Client: The site I want to bind on the cell division protein ZapA, from Pseudomonadota, is mostly helical, and it poses a mixed problem. Leucines, isoleucines, valines and alanines form a long greasy surface that needs burying, while lysines, glutamates and a few backbone groups around it want polar or charged partners. A binder has to serve both without putting the wrong chemistry in the wrong place. My candidate is an 85-residue minibinder, and it is the first parent sequence.
Target, ZapA: MKVLDFSILDRKYQISCPDSEEEILKACVALVDSRMKTLKSQGKLHSTEKIAIMVALTLAKDFLMVGGANKQDNLEKISEISTKIEKALAPQDDLF
Starting binder: SSSSSSLSLEVLKPAAQLLIALAKDNDIDAQKFAEKIRKIFEIVEEFENFEEKSDEEKEEIYEKFMEILDFDEDDKEVLREALEQ

Predicted complex (target, then binder):
């Protein structure tokens, strides 16, 4: 397990992750921050919640569209992630 | 077997977890926020061939997302641009 320090919209956060997932998480942070900054700069969304939700939407859409011939597999993976988010709704451990 | 074809898929899960962690630090109700993400992921397939859908089908999809996202009419243009790209 490794603790990563990062910034999104110039606010600092810490997330623990398995060592094997460090580079993926760093890429994810950069992607999420870039998309959130772009949406914020357009001036059409005024809450961090709405901006963050739109980032989640656009990532899911891109994930589905990348699939091509693998769309069924992509839909199954998205459904699996949806189920794991349900775990985050329970009062328990960190998401990682 | 092969592990190379799924690398882009590995970003979506940690991105969702990151956004939920961000919600916790911003005084957003993390349970409701995570539920919104979950619902978005469950209906994301409606983006498929979106431009080929009837006007009525498109409007129903917009309304589903507007309700999930808790967006108002000013926000709808942002949603439309995201779905039509």
């Amino acid at each position: 397990m490794k603790v990563l320090d990062f910034s999104i919209l110039d606010r600092k956060y810490q997330i623990s992750c398995p060592d094997s997932e460090e580079e993926i998480l760093k890429a994810c942070v950069a992607l999420v921050d870039s998309r959130m900054k772009t949406l914020k700069s357009q001036g059409k969304l005024h809450s961090t919640e709405k901006i963050a939700i739109m980032v989640a939407l656009t990532l899911a859409k891109d994930f589905l569209m990348v699939g091509g011939a693998n769309k069924q597999d992509n839909l199954e993976k998205i459904s699996e992630i949806s189920t794991k988010i349900e775990k985050a709704l329970a009062p328990q451990d960190d998401l990682f | 077997s092969s592990s190379s074809s799924s690398l882009s898929l590995e970003v979506l899960k940690p991105a969702a977890q990151l956004l939920i962690a961000l919600a916790k630090d911003n005084d957003i109700d993390a349970q409701k926020f995570a539920e919104k993400i979950r619902k978005i992921f469950e209906i994301v397939e409606e983006f498929e061939n979106f431009e080929e859908k009837s006007d009525e089908e498109k409007e129903e999809i917009y309304e589903k997302f507007m309700e999930i996202l808790d967006f108002d009419e000013d926000d709808k243009e942002v949603l439309r641009e995201a779905l039509e790209q």

Consultant: One caution applies throughout. The structures are models, and whether a mutation helps, hurts or does nothing for binding is a computed judgement, not a measurement. Each mutant is compared with the parent sequence of the moment, and only a mutant predicted to be better replaces it.

Client: Hey, L9→A: good idea or bad idea for predicted binding? Binder L9 is near the start of helix 1, against F63 and K77 of the target.

Consultant: Neither, really; predicted binding holds steady, and the parent sequence stays. A9 keeps K77 but loses F63. Alanine is much smaller than leucine, so less contact is expected, but this edge of the interface seems able to spare it.

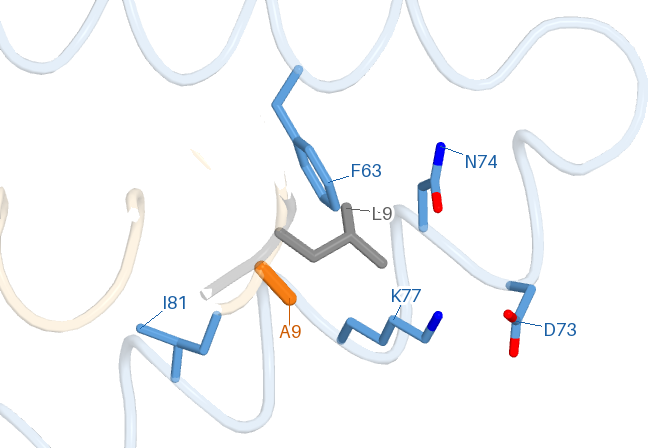
Close-up of L9→A, with the old side chain gray, the new one orange, and target residues including F63, K77 and I81 blue. Dashes in these pictures mark polar contacts in a single prediction; the text goes by what most predictions agree on, which may be fewer bonds.

Client: Is A15→S predicted to bind more strongly than the parent sequence? A15 is in helix 1, only lightly in contact with target C28, V32 and L59.

Consultant: No; the mutant is predicted to match the parent sequence, which is kept. S15 makes the same light contacts with the same three residues. Serine is barely larger than alanine, which probably explains why so little changes, even with a hydroxyl among greasy neighbours.

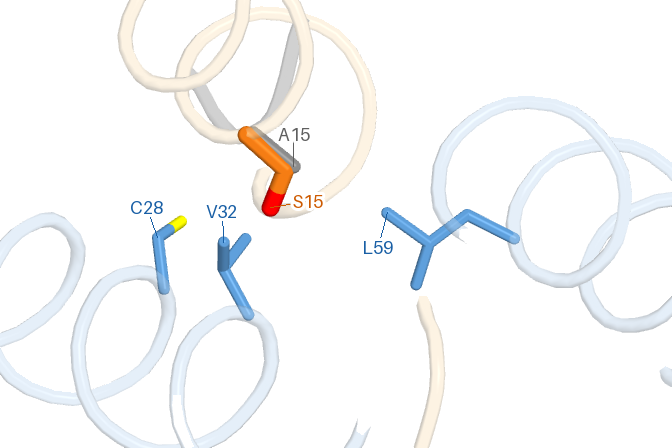
A15→S beside target residues C28, V32 and L59.

Client: Does V44→R impair predicted binding to the target? V44 is in helix 2, resting on target A60 and I78.

Consultant: Yes, binding is predicted to be impaired, so the mutation is dropped. R44 still reaches I78 and adds L64 and L75, but it leaves A60. More neighbours don't mean a better fit here: the likely trouble is a positive charge set among greasy side chains, with no acidic partner in the model.

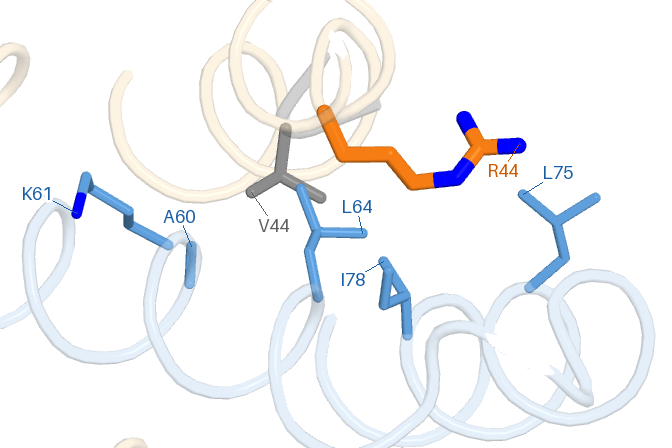
V44→R among target residues A60, K61, L64, L75 and I78.

Client: What does L79→K do to predicted binding? L79 is in helix 4, the last helix, and it sits against target M54.

Consultant: It weakens binding, and by a large margin in the predictions. The parent sequence stands. The model can't place K79 reliably against the target, so there are no new contacts to read. A plausible reason is that lysine brings a charge to a spot where leucine had a greasy partner.

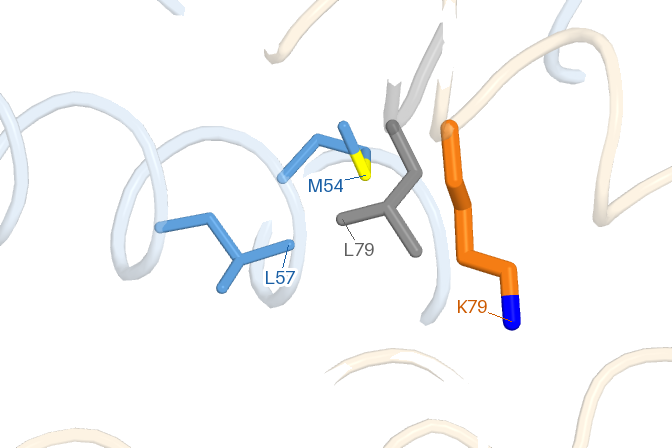
L79→K near target residues M54 and L57.

Client: Does L19→V favour predicted binding or disfavour it? L19 is in the middle of helix 1, touching target V32, A52, V55 and A56.

Consultant: Disfavours it, according to the predictions, and the parent sequence remains. V19 keeps only a faint contact with A56. Valine is just as greasy as leucine but shorter, so the likely problem is size: it no longer fills the space among those four residues.

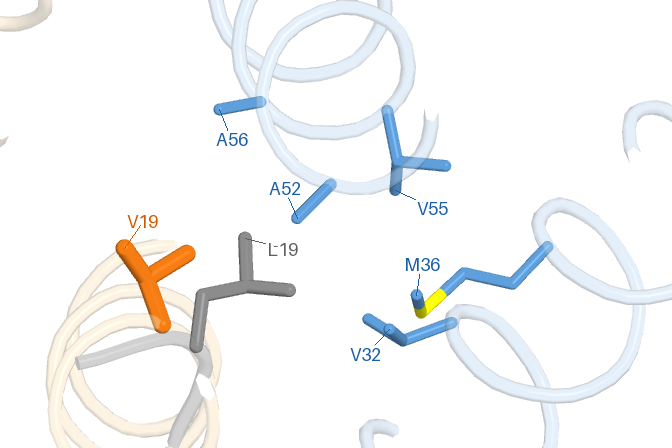
L19→V facing target residues V32, M36, A52, V55 and A56.

Client: Should I expect I20→A plus L22→I to leave predicted binding intact, or change it? Both are in helix 1. I20 lightly meets target I85, while L22 sits on I8, Y13 and M36.

Consultant: Leave it intact, by the prediction; the parent sequence is unchanged. A20 shifts to L89, and I22 keeps all three of its old partners. Elsewhere, binder L7 gains F63, while L12, I37 and I40 each lose a contact. This mutant alone can't say whether the two mutations are both neutral or offset each other.

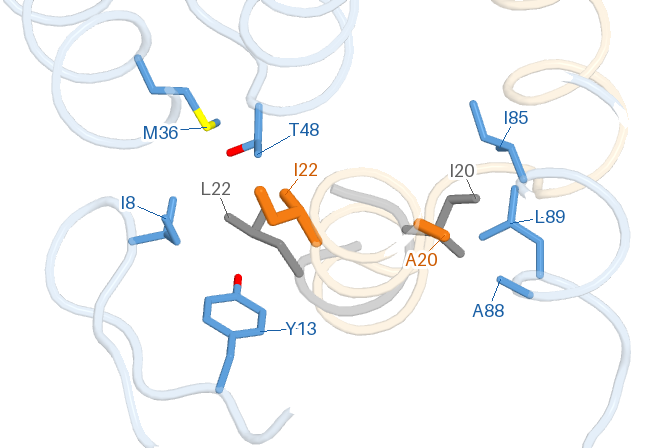
I20→A and L22→I with target residues I8, Y13, M36, I85 and L89.

Client: Hey, E10→Y plus F33→S: good idea or bad idea for predicted binding? E10, in helix 1, lies against target I24. F33, in helix 2, covers E49, A52 and I53.

Consultant: Bad idea; binding is predicted to drop, and neither mutation is carried forward. Y10 stays on I24. S33 hydrogen-bonds to E49 but gives up A52 and I53. Swapping a large aromatic for a small polar residue probably costs greasy contact, which points towards F33→S, but the two were changed together and the blame can't be assigned firmly.

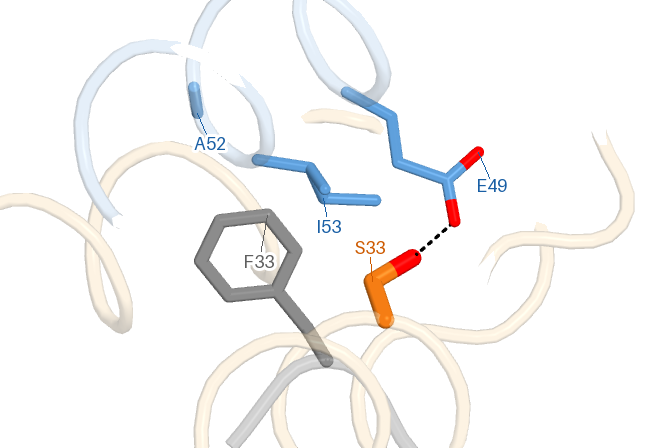
F33→S beside target residues E49, A52 and I53.

Client: Is E42→Q predicted to bind more strongly than the parent sequence? E42 is in helix 2 and hydrogen-bonds to target S82.

Consultant: No; the predicted binding matches, and the parent sequence stays. Q42 has no lasting contact with the target, so the hydrogen bond is gone. Since the prediction doesn't suffer, that bond was probably contributing little.

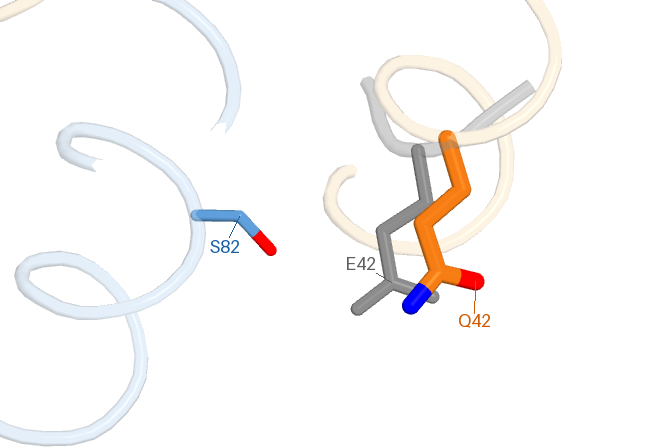
E42→Q near target residue S82.

Client: Does E10→M plus L83→S impair predicted binding? E10 is the helix 1 residue on target I24, and L83, near the binder's end in helix 4, only grazes K61.

Consultant: Yes, impaired, in the predictions, so E10 and L83 both stay. M10 has a looser hold on I24, and S83 grazes K61 much as leucine did. L19 also loses V32, and I40 loses I53. The contacts don't settle which mutation does the harm.

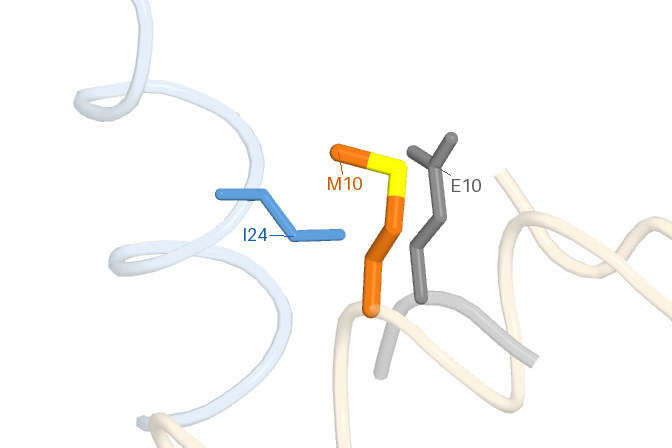
E10→M next to target residue I24.

Client: What does Q17→M do to predicted binding? Q17 is in helix 1, against target F96, at the target's very end.

Consultant: Nothing notable; predicted binding holds steady and the parent sequence is kept. M17 leaves F96 and settles on I85 instead. One greasy neighbour is traded for another, which may be why the balance hardly moves.

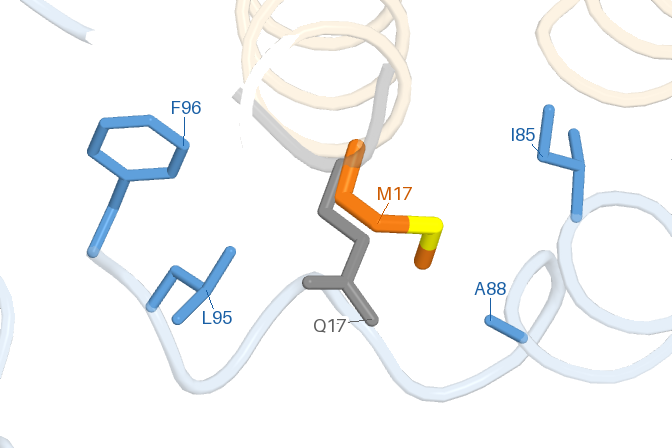
Q17→M among target residues I85, A88, L95 and F96.

Client: Does L22→I, by itself this time, favour predicted binding or disfavour it? As before, L22 sits on target I8, Y13 and M36.

Consultant: Favours it, the predictions say, and the mutant becomes the new parent sequence. The listed contacts don't explain the gain, because I22 touches the same three residues. Leucine and isoleucine are equally greasy and differ only in shape, so a subtly better fit is a guess. The result does shed light on the earlier pair: I20→A probably cancelled the benefit of L22→I.

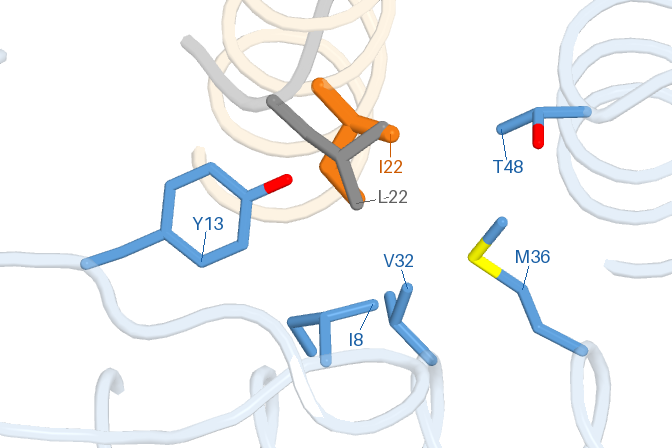
L22→I against target residues I8, Y13 and M36.

Client: Should I expect A21→M, added to that new parent sequence, to leave predicted binding intact, or change it? A21 is in helix 1, just brushing target Y13 and L95.

Consultant: Change it, for the better, as predicted; A21→M joins L22→I in the parent sequence. M21 reaches F6, Y13 and I15, while the neighbouring I22 gives up Y13. The likely reason is size: methionine's long, greasy side chain covers nonpolar surface that alanine is too small to reach.

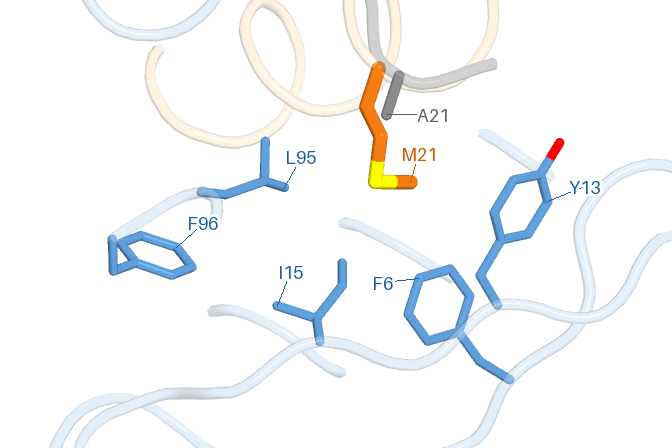
A21→M with target residues F6, Y13, I15 and L95.

Client: Hey, F47→Y plus E48→T: good idea or bad idea for predicted binding? In this parent sequence F47, at the end of helix 2, rests on target K61, and E48, in the loop after it, forms a salt bridge with K71.

Consultant: Neither, really; the prediction holds steady, and the parent sequence keeps F47 and E48. Y47 has no lasting contact, and T48 only skims M65. Threonine has no charge, so the salt bridge is lost. Elsewhere, K13 forms one with E80 and Q17 hydrogen-bonds to the backbone of K84, which may compensate.

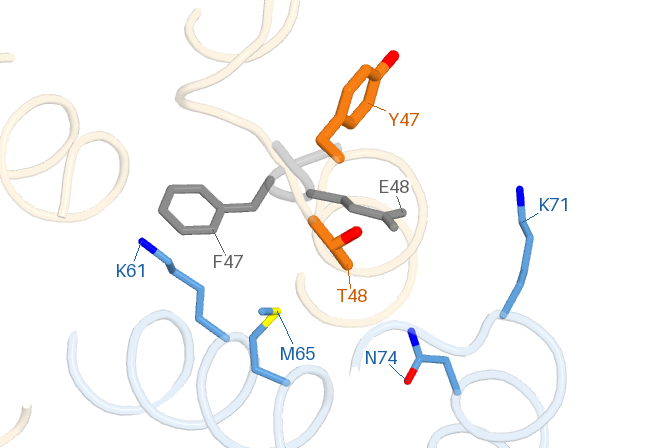
F47→Y and E48→T near target residues K61, M65 and K71.

Client: Is L7→I plus A15→S predicted to bind more strongly than the parent sequence? L7, in the loop before helix 1, touches target D62 and F63. A15 has its light contacts with C28, V32 and L59.

Consultant: No; predicted binding is on a par, and the parent sequence stays. I7 keeps D62 and F63, and S15 keeps its light contacts and adds a faint one to L31. Both swaps change size very little, which fits the flat result. A15→S was neutral alone as well.

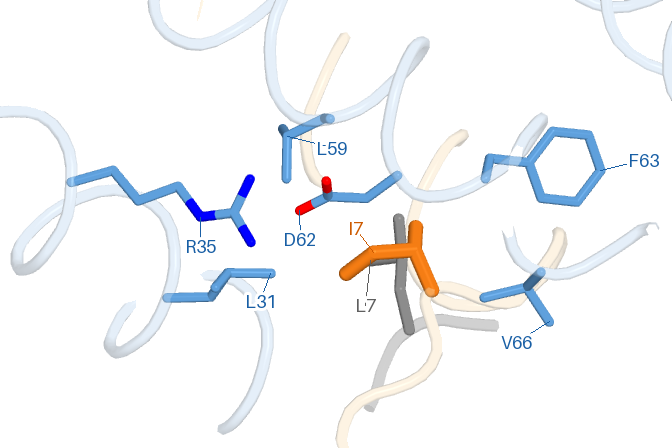
L7→I beside target residues L59, D62 and F63.

Client: Does V44→S impair predicted binding? V44, the helix 2 position tried earlier with arginine, now rests on target A60, K61 and L64.

Consultant: No; binding is predicted to be left intact, though not improved, so valine remains. S44 has only faint contact with A60 and L64. Serine is polar but small and uncharged, so it probably disturbs the greasy surroundings less than arginine does.

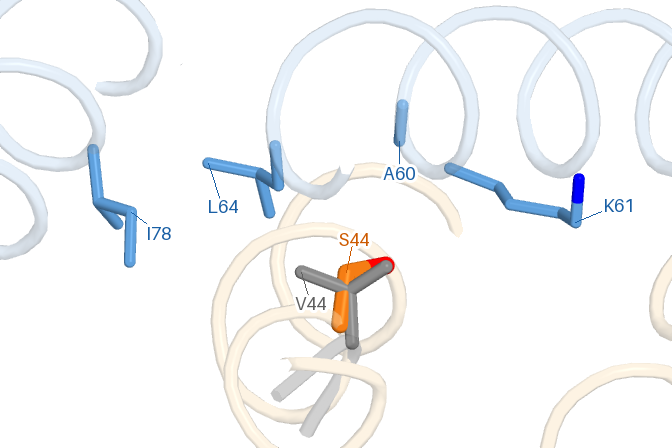
V44→S facing target residues A60, K61, L64 and I78.

Client: What does P14→L plus D75→E do to predicted binding? P14 is in helix 1, on target C28 and F96. D75, in helix 4, touches L45 and K50 and has a salt bridge with K50.

Consultant: It strengthens binding, in the predictions, and both mutations enter the parent sequence. L14 keeps C28 and F96 and adds L25 and L95. E75 keeps the K50 salt bridge, touches H46 and hydrogen-bonds to its backbone. Leucine offers more greasy surface than proline, and glutamate is longer than aspartate with the same charge, so either could help. Made together, they can't be credited separately.

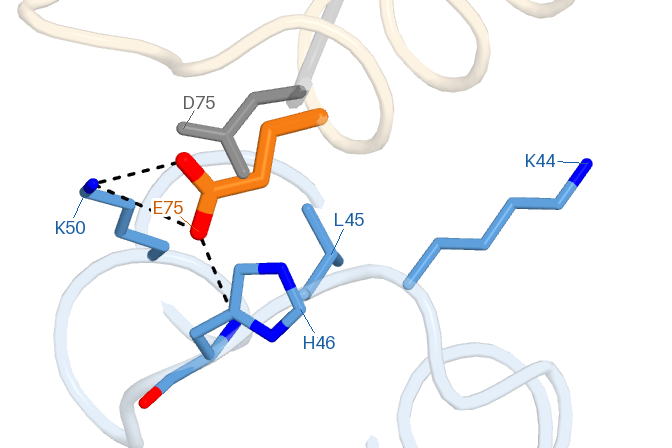
D75→E with target residues L45, H46 and K50.

Client: Which sequence is the overall best, then?

Consultant: The last parent sequence, which carries P14→L, A21→M, L22→I and D75→E. It is predicted to bind far better than the starting design, though whether it binds in reality is unknown.
Final binder: SSSSSSLSLEVLKLAAQLLIMIAKDNDIDAQKFAEKIRKIFEIVEEFENFEEKSDEEKEEIYEKFMEILDFDEDEKEVLREALEQ

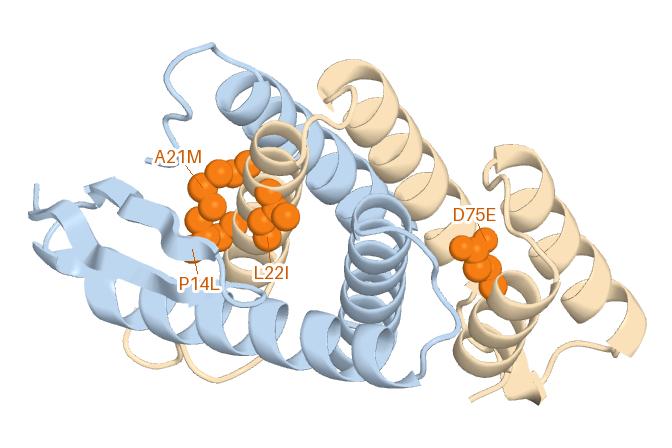
The whole complex, with ZapA pale blue, the final binder pale orange, and the side chains that differ from the start as orange spheres.

Client: What does this target want from a binder?

Consultant: Above all, the predictions favour a greasy helix 1 with side chains of the right size. Position 19 wants leucine, which fills the space by A52, V55 and A56; valine is too short. Position 21 favours methionine over alanine, to cover Y13 and I15. Position 22 favours isoleucine over leucine, for reasons the contacts don't show, and I20 is probably worth keeping beside it. Leucine at 14, near L25, C28, L95 and F96, looks promising, but its predicted gain came jointly with glutamate at 75.

At the other end, L79 should stay greasy against M54, since lysine there is the most damaging change in the predictions. The lysines nearby want acids: E75 pairs with K50, and E77, never varied, with K44. In helix 2, position 44 accepts valine or serine but not arginine, and F33 is best kept on A52 and I53, though its loss was tested only alongside a change at E10. Both mutants that altered E10 are predicted to be worse, each with a second mutation, so leave it alone for now.

Other places look forgiving: alanine at 9, serine at 15, methionine at 17 and glutamine at 42 cost nothing noticeable in the predictions. What to avoid is a positive charge facing greasy surface, a side chain too short for its pocket, and the assumption that every extra contact or hydrogen bond improves predicted affinity. The predictions don't support that last idea.